The target was an MPN domain-containing protein from Alphaproteobacteria.

Target sequence: MHRPILSSWTALLDYCRSVMQFEKHEQFRVLFLDRKNRLIADEVLGKGTIDRAPVYPREIIKRTLDLGAAAIILTHNHPSGDPTPSRSDIEMTQKIIQAAKAINISVHDHLIIGRNDIVSFKSLGLM

Starting minibinder: SPSKAELAELKDIMPLAFEMARKLREAGIKVDEKMMKEIEEAADKDPEKFAELLKEFADQLRRAVRERREQ

Modelled complex:
């Protein structure tokens, strides 16, 4: 499978739109990156039906070890189309960052993909 | 010294790292068995040593996986 290099903001956003823009259900997707920010894996680690998909920091850490990743980007879509982070989104992100920090994994950002917009946790000052 | 929260995270991570070490060993890849023993011995006795060694071991495992993938 061809894997893009996510070396710019525009490339990252285009990739996220291509894989998530039209998803009907909430998915929590983690992009696993090497030291040069090349995408080594793209995995859906949480799926919901109508409500929130459960996401477990422990599973993210396990996949990081299994893949030998140096960094990760967190993504998910809101089926409503509104990319505004919920309180749950913020709390979950903090837990993932804490777990990743314990073993020196960089969490570059958390992107929420809406119908027309993408929101960045870093741009909002949430990380 | 590690915070309470950091120590809790590391204790949750230790079995994941040791599972990965077993997978690498089964694939014929050398793992640092001495460091694994030191981590286990430090887990209840020396939180600073436990944290330092486990972080280093996790990095070694990720490096080993990455190097295998790149070959």
């Amino acid at each position: 499978m061809h894997r893009p290099i996510l070396s710019s903001w525009t490339a990252l956003l285009d990739y996220c739109r291509s894989v998530m823009q039209f998803e009907k259900h909430e998915q929590f997707r983690v992009l696993f990156l090497d030291r040069k920010n090349r995408l080594i894996a793209d995995e859906v680690l949480g799926k919901g039906t109508i409500d929130r998909a459960p996401v477990y920091p422990r599973e993210i850490i396990k996949r990081t070890l299994d893949l030998g990743a140096a960094a990760i980007i967190l993504t998910h879509n809101h089926p409503s189309g509104d990319p505004t982070p919920s309180r749950s989104d913020i709390e979950m992100t903090q837990k993932i960052i804490q777990a990743a920090k314990a073993i020196n994994i960089s969490v570059h950002d958390h992107l929420i993909i809406g119908r027309n917009d993408i929101v960045s946790f870093k741009s909002l000052g949430l990380m | 010294s590690p915070s309470k929260a950091e120590l809790a995270e590391l204790k949750d991570i230790m079995p994941l790292a040791f599972e990965m070490a077993r997978k690498l060993r089964e694939a014929g890849i050398k793992v640092d068995e001495k460091m694994m023993k030191e981590i286990e011995e430090a887990a209840d006795k020396d939180p600073e040593k436990f944290a330092e060694l486990l972080k280093e071991f996790a990095d070694q495992l990720r490096r080993a996986v990455r190097e295998r993938r790149e070959q």

All structures and binding effects described here were computed, not measured.

The first design, E9M+M20Y, was a much poorer predicted binder than the starting sequence, which remained the parent. In the binder's first helix, M9 still touched target A99 but lacked the glutamate's hydrogen bond to Q98. Y20 kept the methionine's contact with target D66 and added L65. Either the lost polar bond or the bulky ring could have been costly.

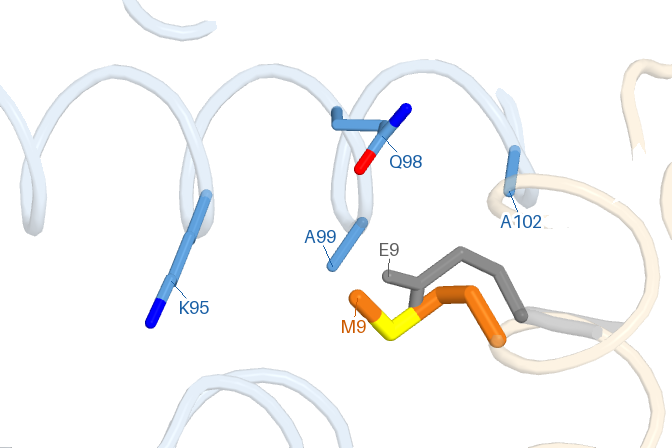
E9M near target K95, Q98, A99 and A102, with the old side chain gray, the new one orange and target residues blue. Throughout, dashed lines are the polar contacts of just the one model drawn; the description keeps to bonds found in a majority of the models.

K55P+A58G, in the third helix, was predicted to bind far better and became the parent. P55 kept the lysine's contact with target A102 and also reached N104. Binder A58 had rested against target I103, whereas G58 only grazed I103 and L65. Binder R62 gained a hydrogen bond to the backbone of target N104. Smaller residues may have let the helix settle more snugly, though neither swap was tested alone.

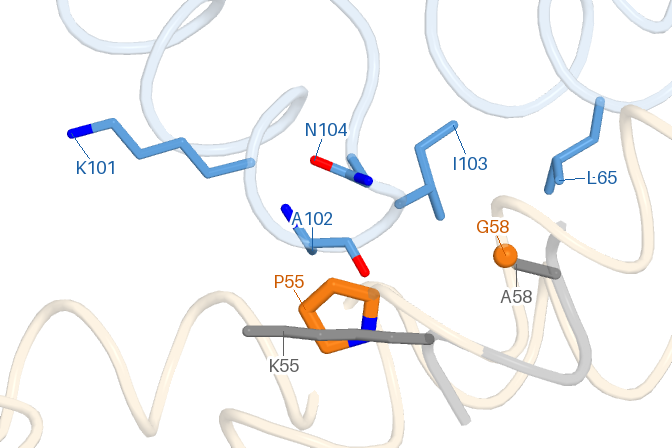
K55P and A58G with target L65, K101, A102, I103 and N104.

Predicted binding was sharply reduced by E9Y+R62F, and the complex could not be modelled reliably. Binder E9 had lain against target Q98 and A99, while R62 had donated hydrogen bonds to the backbone of target A69, I103 and N104. Phenylalanine cannot make such bonds, which may be part of the explanation.

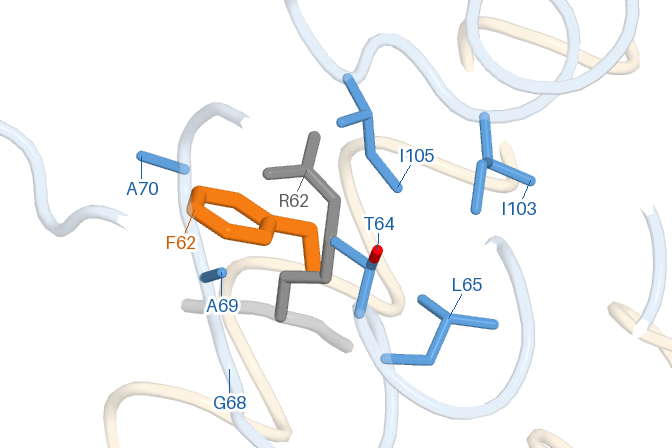
R62F with target T64, L65, G68, A69, I103 and I105.

E6P+L16E was computed to be unfavorable. P6 made fuller contact with target Q98 than the glutamate had. Binder L16 had covered target R58, I61 and K62; E16 formed a salt bridge with R58 but let go of I61. A charge pair was perhaps a poor trade for that hydrophobic contact.

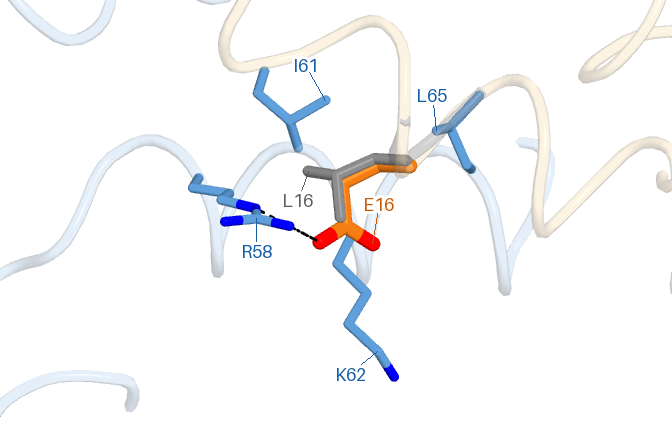
L16E beside target R58, I61, K62 and L65.

For L54I+R66Y, the predicted effect was strongly negative. Binder position 54 stayed at the fringe near target A102. Y66 escaped the arginine's like-charge encounter with target R35 and hydrogen-bonded to D34 and R38, but gave up a bond to the G68 backbone. Binder D12 also lost its salt bridge to target R58. The new hydrogen bonds evidently did not ensure a better interface.

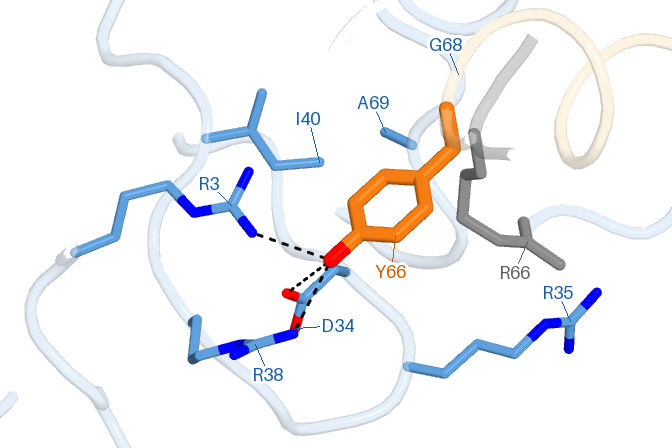
R66Y among target D34, R35, R38, I40 and G68.

L16P+L54V was predicted to bind much worse, with no dependable placement on the target. Binder L54 had only brushed target A102, but L16 had sat against R58, I61 and K62. Proline lacks a backbone amide hydrogen and tends to disrupt the middle of a helix, making it the likelier cause.

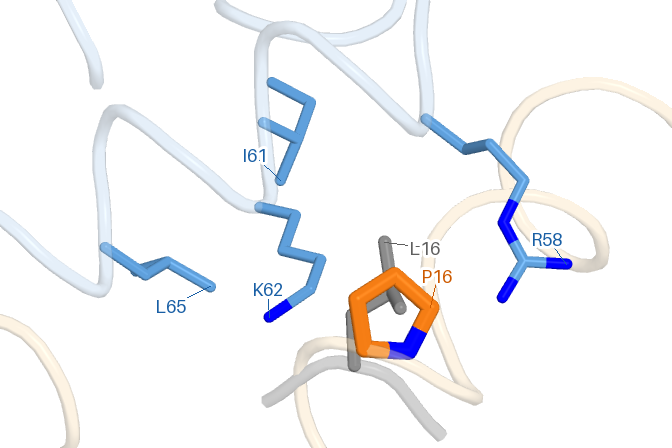
L16P with target R58, I61, K62 and L65.

The design E19L+R69A was also a far poorer predicted binder, and its position on the target was uncertain. Binder E19 had made no consistent target contact, and R69 had touched target L67. Alanine would shorten that reach, but so small a contact does not readily explain the result.

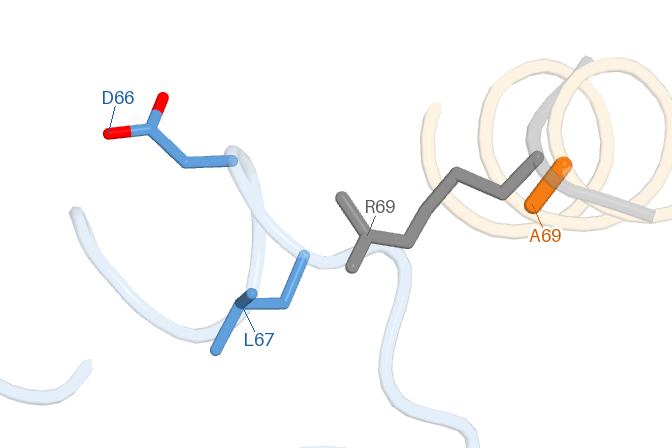
R69A near target D66 and L67, with the variant laid onto the parent's pose.

With E6M+R66M, predicted binding was essentially unchanged, and the parent was kept. Position 6 remained marginal, near target Q98. M66 shed both the repulsion from target R35 and the bond to the G68 backbone, while binder R62 moved toward R35 and lost some backbone bonds. Gains and losses may have cancelled.

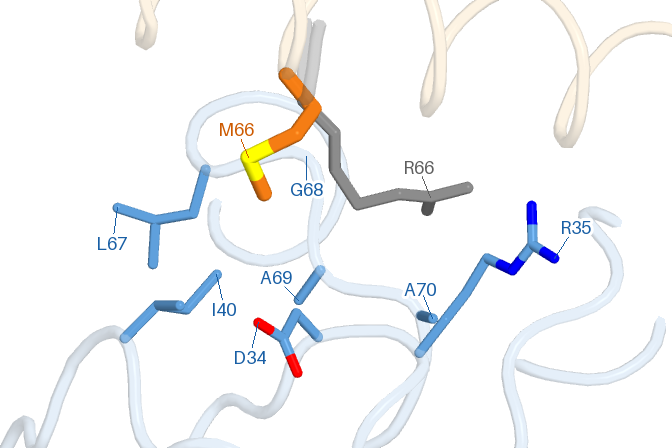
R66M near target D34, R35, I40, L67 and G68.

L16Y+G58I was computed to be highly unfavorable. Y16 left the leucine's partners, target R58 and I61, for L65 and a hydrogen bond to D66, and binder K23 lost its salt bridge to D66. Binder I58 pressed against target L65 and I103, which glycine had only skimmed. The added bulk may have disturbed the seating of both helices.

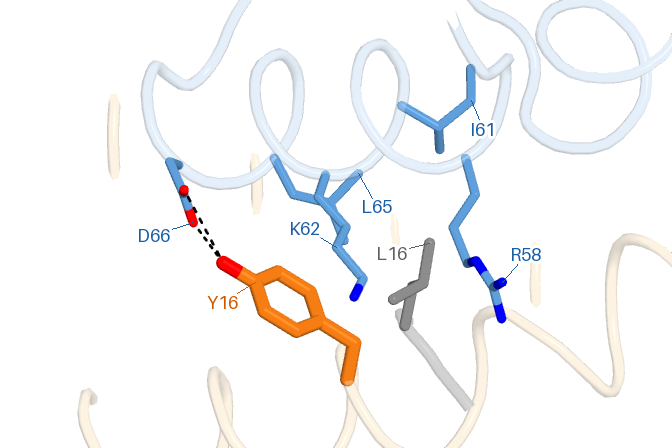
L16Y with target R58, I61, K62, L65 and D66.

P55Y+R62M reduced predicted binding. Y55 hydrogen-bonded to target Q98 and touched K101 and A102, but lost the proline's contact with N104. M62 kept nonpolar contact with target L65 and G68 while forfeiting the arginine's backbone hydrogen bonds. As with phenylalanine earlier, a purely hydrophobic side chain seemed an incomplete substitute.

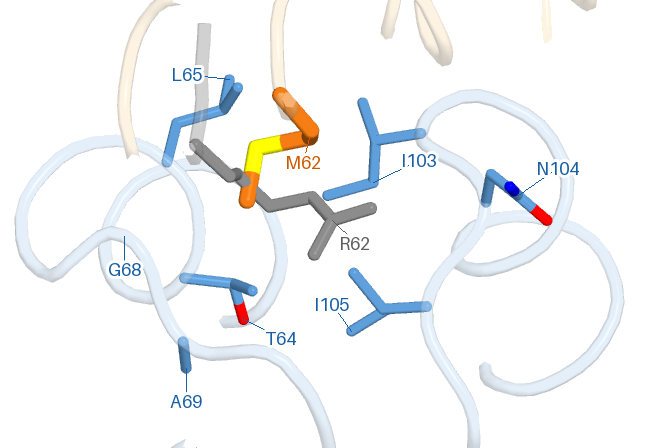
R62M with target L65, G68, A69, I103 and N104.

E9M+M20R was a better predicted binder and became the parent. M9 touched target Q98 and A99, as E9 had, and the glutamate in the outgoing parent had no hydrogen bond there to lose. R20 kept the methionine's contacts with target L65 and D66 and took over the D66 salt bridge from binder K23. Arginine plausibly suited this spot because its long stem could lie along the leucine while its tip paired with the aspartate. E9M had also appeared in the first design, which points toward position 20 as the difference, although the parents differed too.

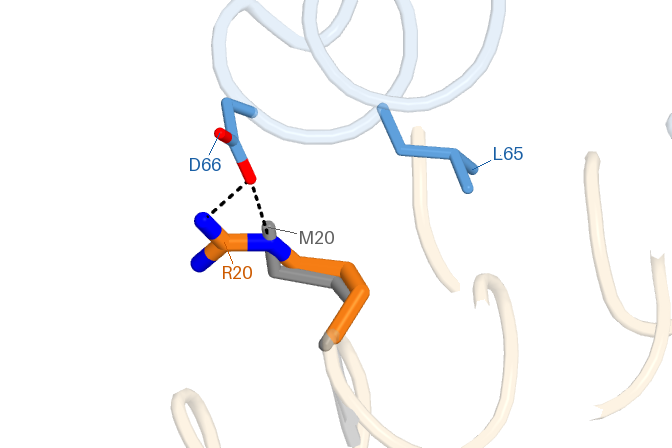
M20R beside target L65 and D66.

The predicted effect of E6R+I39M was about neutral, so the parent stayed. Like the glutamate, R6 only skirted target Q98, now also brushing K101 and A102. Position 39, in the binder's second helix, engaged the target with neither side chain.

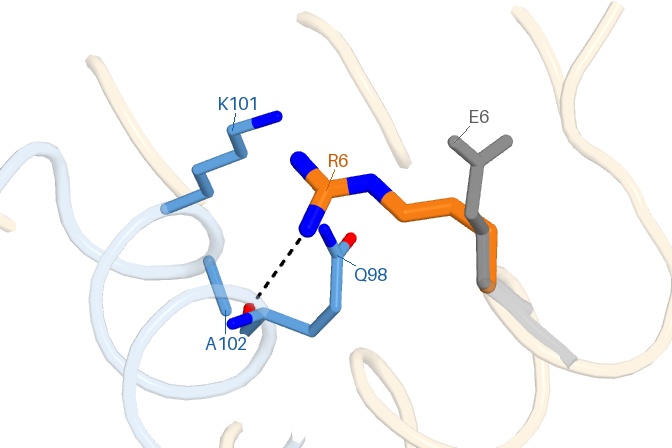
E6R near target Q98, K101 and A102.

E6S+L10F was predicted to bind far worse. S6 remained peripheral. Where binder L10 had touched target A102, F10 spread onto I61, A99 and I103 as well. The binder shifted, and its D12 and L16 lost contact with target R58. The ring may have wedged the helix out of place.

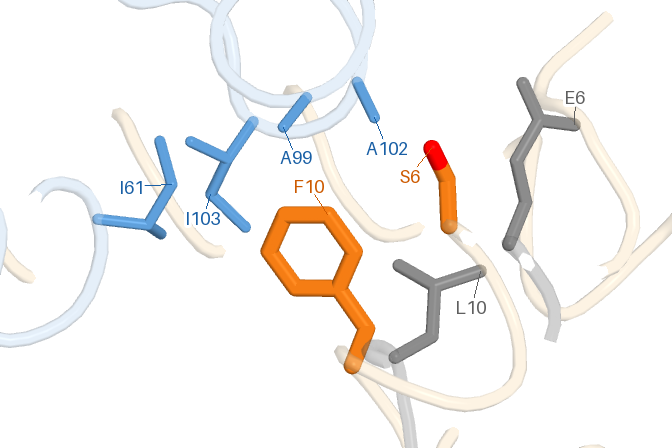
L10F and E6S with target I61, A99, A102 and I103, the parent laid onto the new pose.

A17D+D59E was computed to be very unfavorable and yielded no trustworthy complex. Binder A17 had lain just within reach of target L65 and I103, a greasy setting in which a carboxylate would probably be costly. The other swap lengthened D59, which had hydrogen-bonded to target N104.

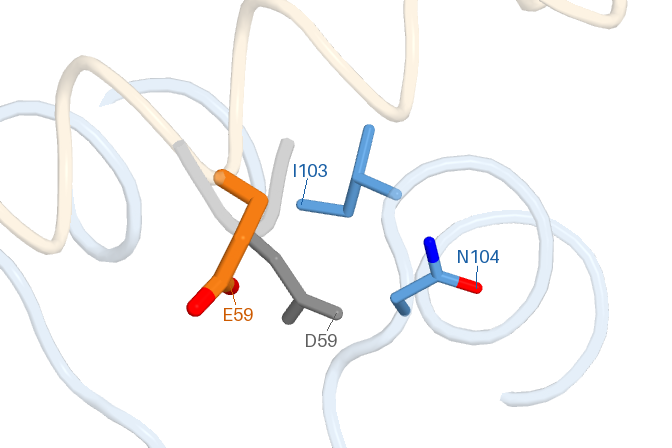
D59E beside target I103 and N104.

Predicted binding fell steeply with R20Y+D59E. E59 preserved the hydrogen bond to target N104. Y20 still touched target L65 and D66, but offered D66 a neutral hydrogen bond in place of the salt bridge, and binder L16 lost target R58. Losing the charge pair was a plausible cause, though the longer acid could have contributed.

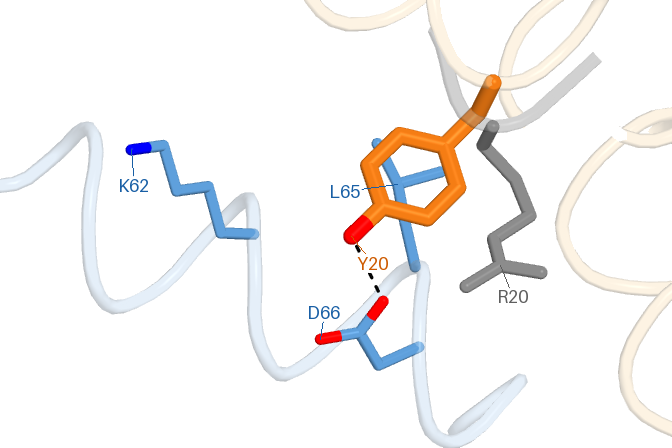
R20Y with target K62, L65 and D66.

I13N+R69F was a much poorer predicted binder, lacking any well-defined docking. Binder I13 had nestled among target I61, A99 and A102, nonpolar residues ill suited to asparagine. F69 could not donate the arginine's hydrogen bond to the backbone of target L67. Either loss might have mattered.

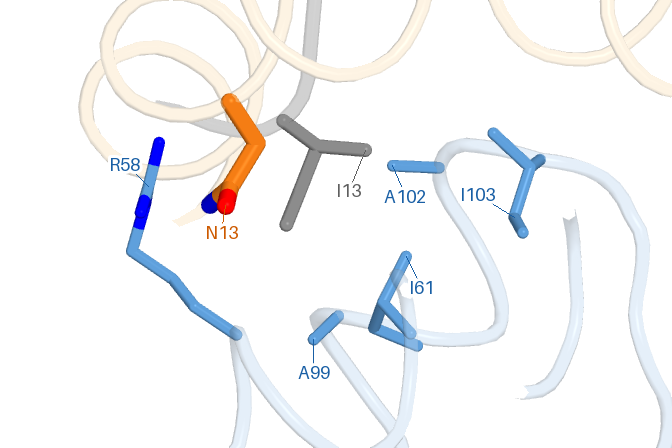
I13N with target R58, I61, A99, A102 and I103, the variant laid onto the parent's pose.

For D12T+R20Y, the predicted effect was large and negative. T12 lost the aspartate's salt bridge to target R58 and had no steady partner. Y20 hydrogen-bonded to the backbone of target L65 but again could not pair charges with D66. Salt bridges thus disappeared on both sides of the first helix's hydrophobic stretch.

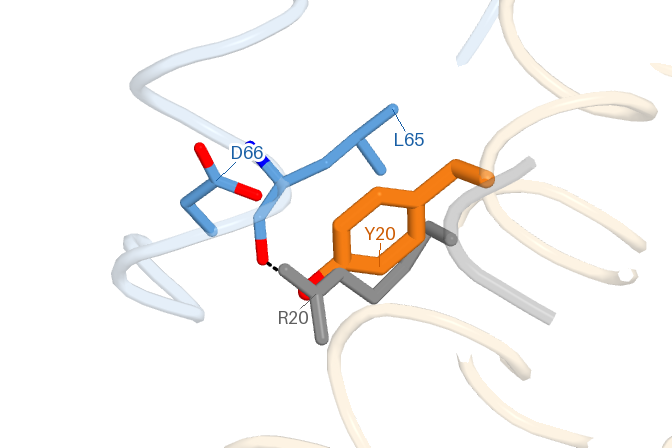
R20Y next to target L65 and D66.

The best design overall carried E9M+M20R+K55P+A58G. It was predicted to bind far better than the start, with a confidently modelled interface.

Final sequence: SPSKAELAMLKDIMPLAFERARKLREAGIKVDEKMMKEIEEAADKDPEKFAELLPEFGDQLRRAVRERREQ

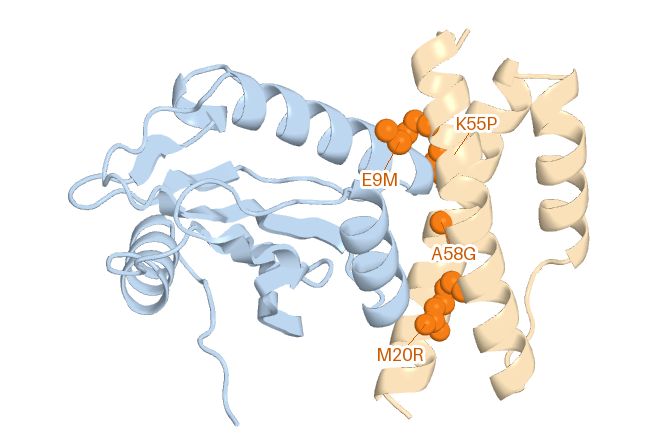
The final complex, with the target pale blue, the binder pale orange and side chains that differ from the start as orange spheres.

Because swaps always came in pairs, preferences at single positions remain inferences. On the binder's first helix, the predictions favored aliphatic residues, M9, L10, I13 and L16, against the target surface formed by I61, Q98, A99 and A102. They favored complementary charges on either side: binder D12 for target R58, and binder R20 for target D66.

On the third helix, the predictions favored compact residues, P55 by target A102 and N104 and glycine at 58, with D59 hydrogen-bonding to N104. They also favored keeping binder R62 and R69, which can donate hydrogen bonds to the target's backbone, although in the final model R62 simply lay along target G68 to A70 while R69 bonded to L67. Binder positions 6 and 39 appeared tolerant, and 66 accepted methionine.

The predictions argued against proline in the middle of the first helix, polar or charged residues at binder positions 13, 16 and 17, and added aromatic bulk at the interface. Every design that introduced tyrosine or phenylalanine was predicted to bind worse, even when the ring made new contacts.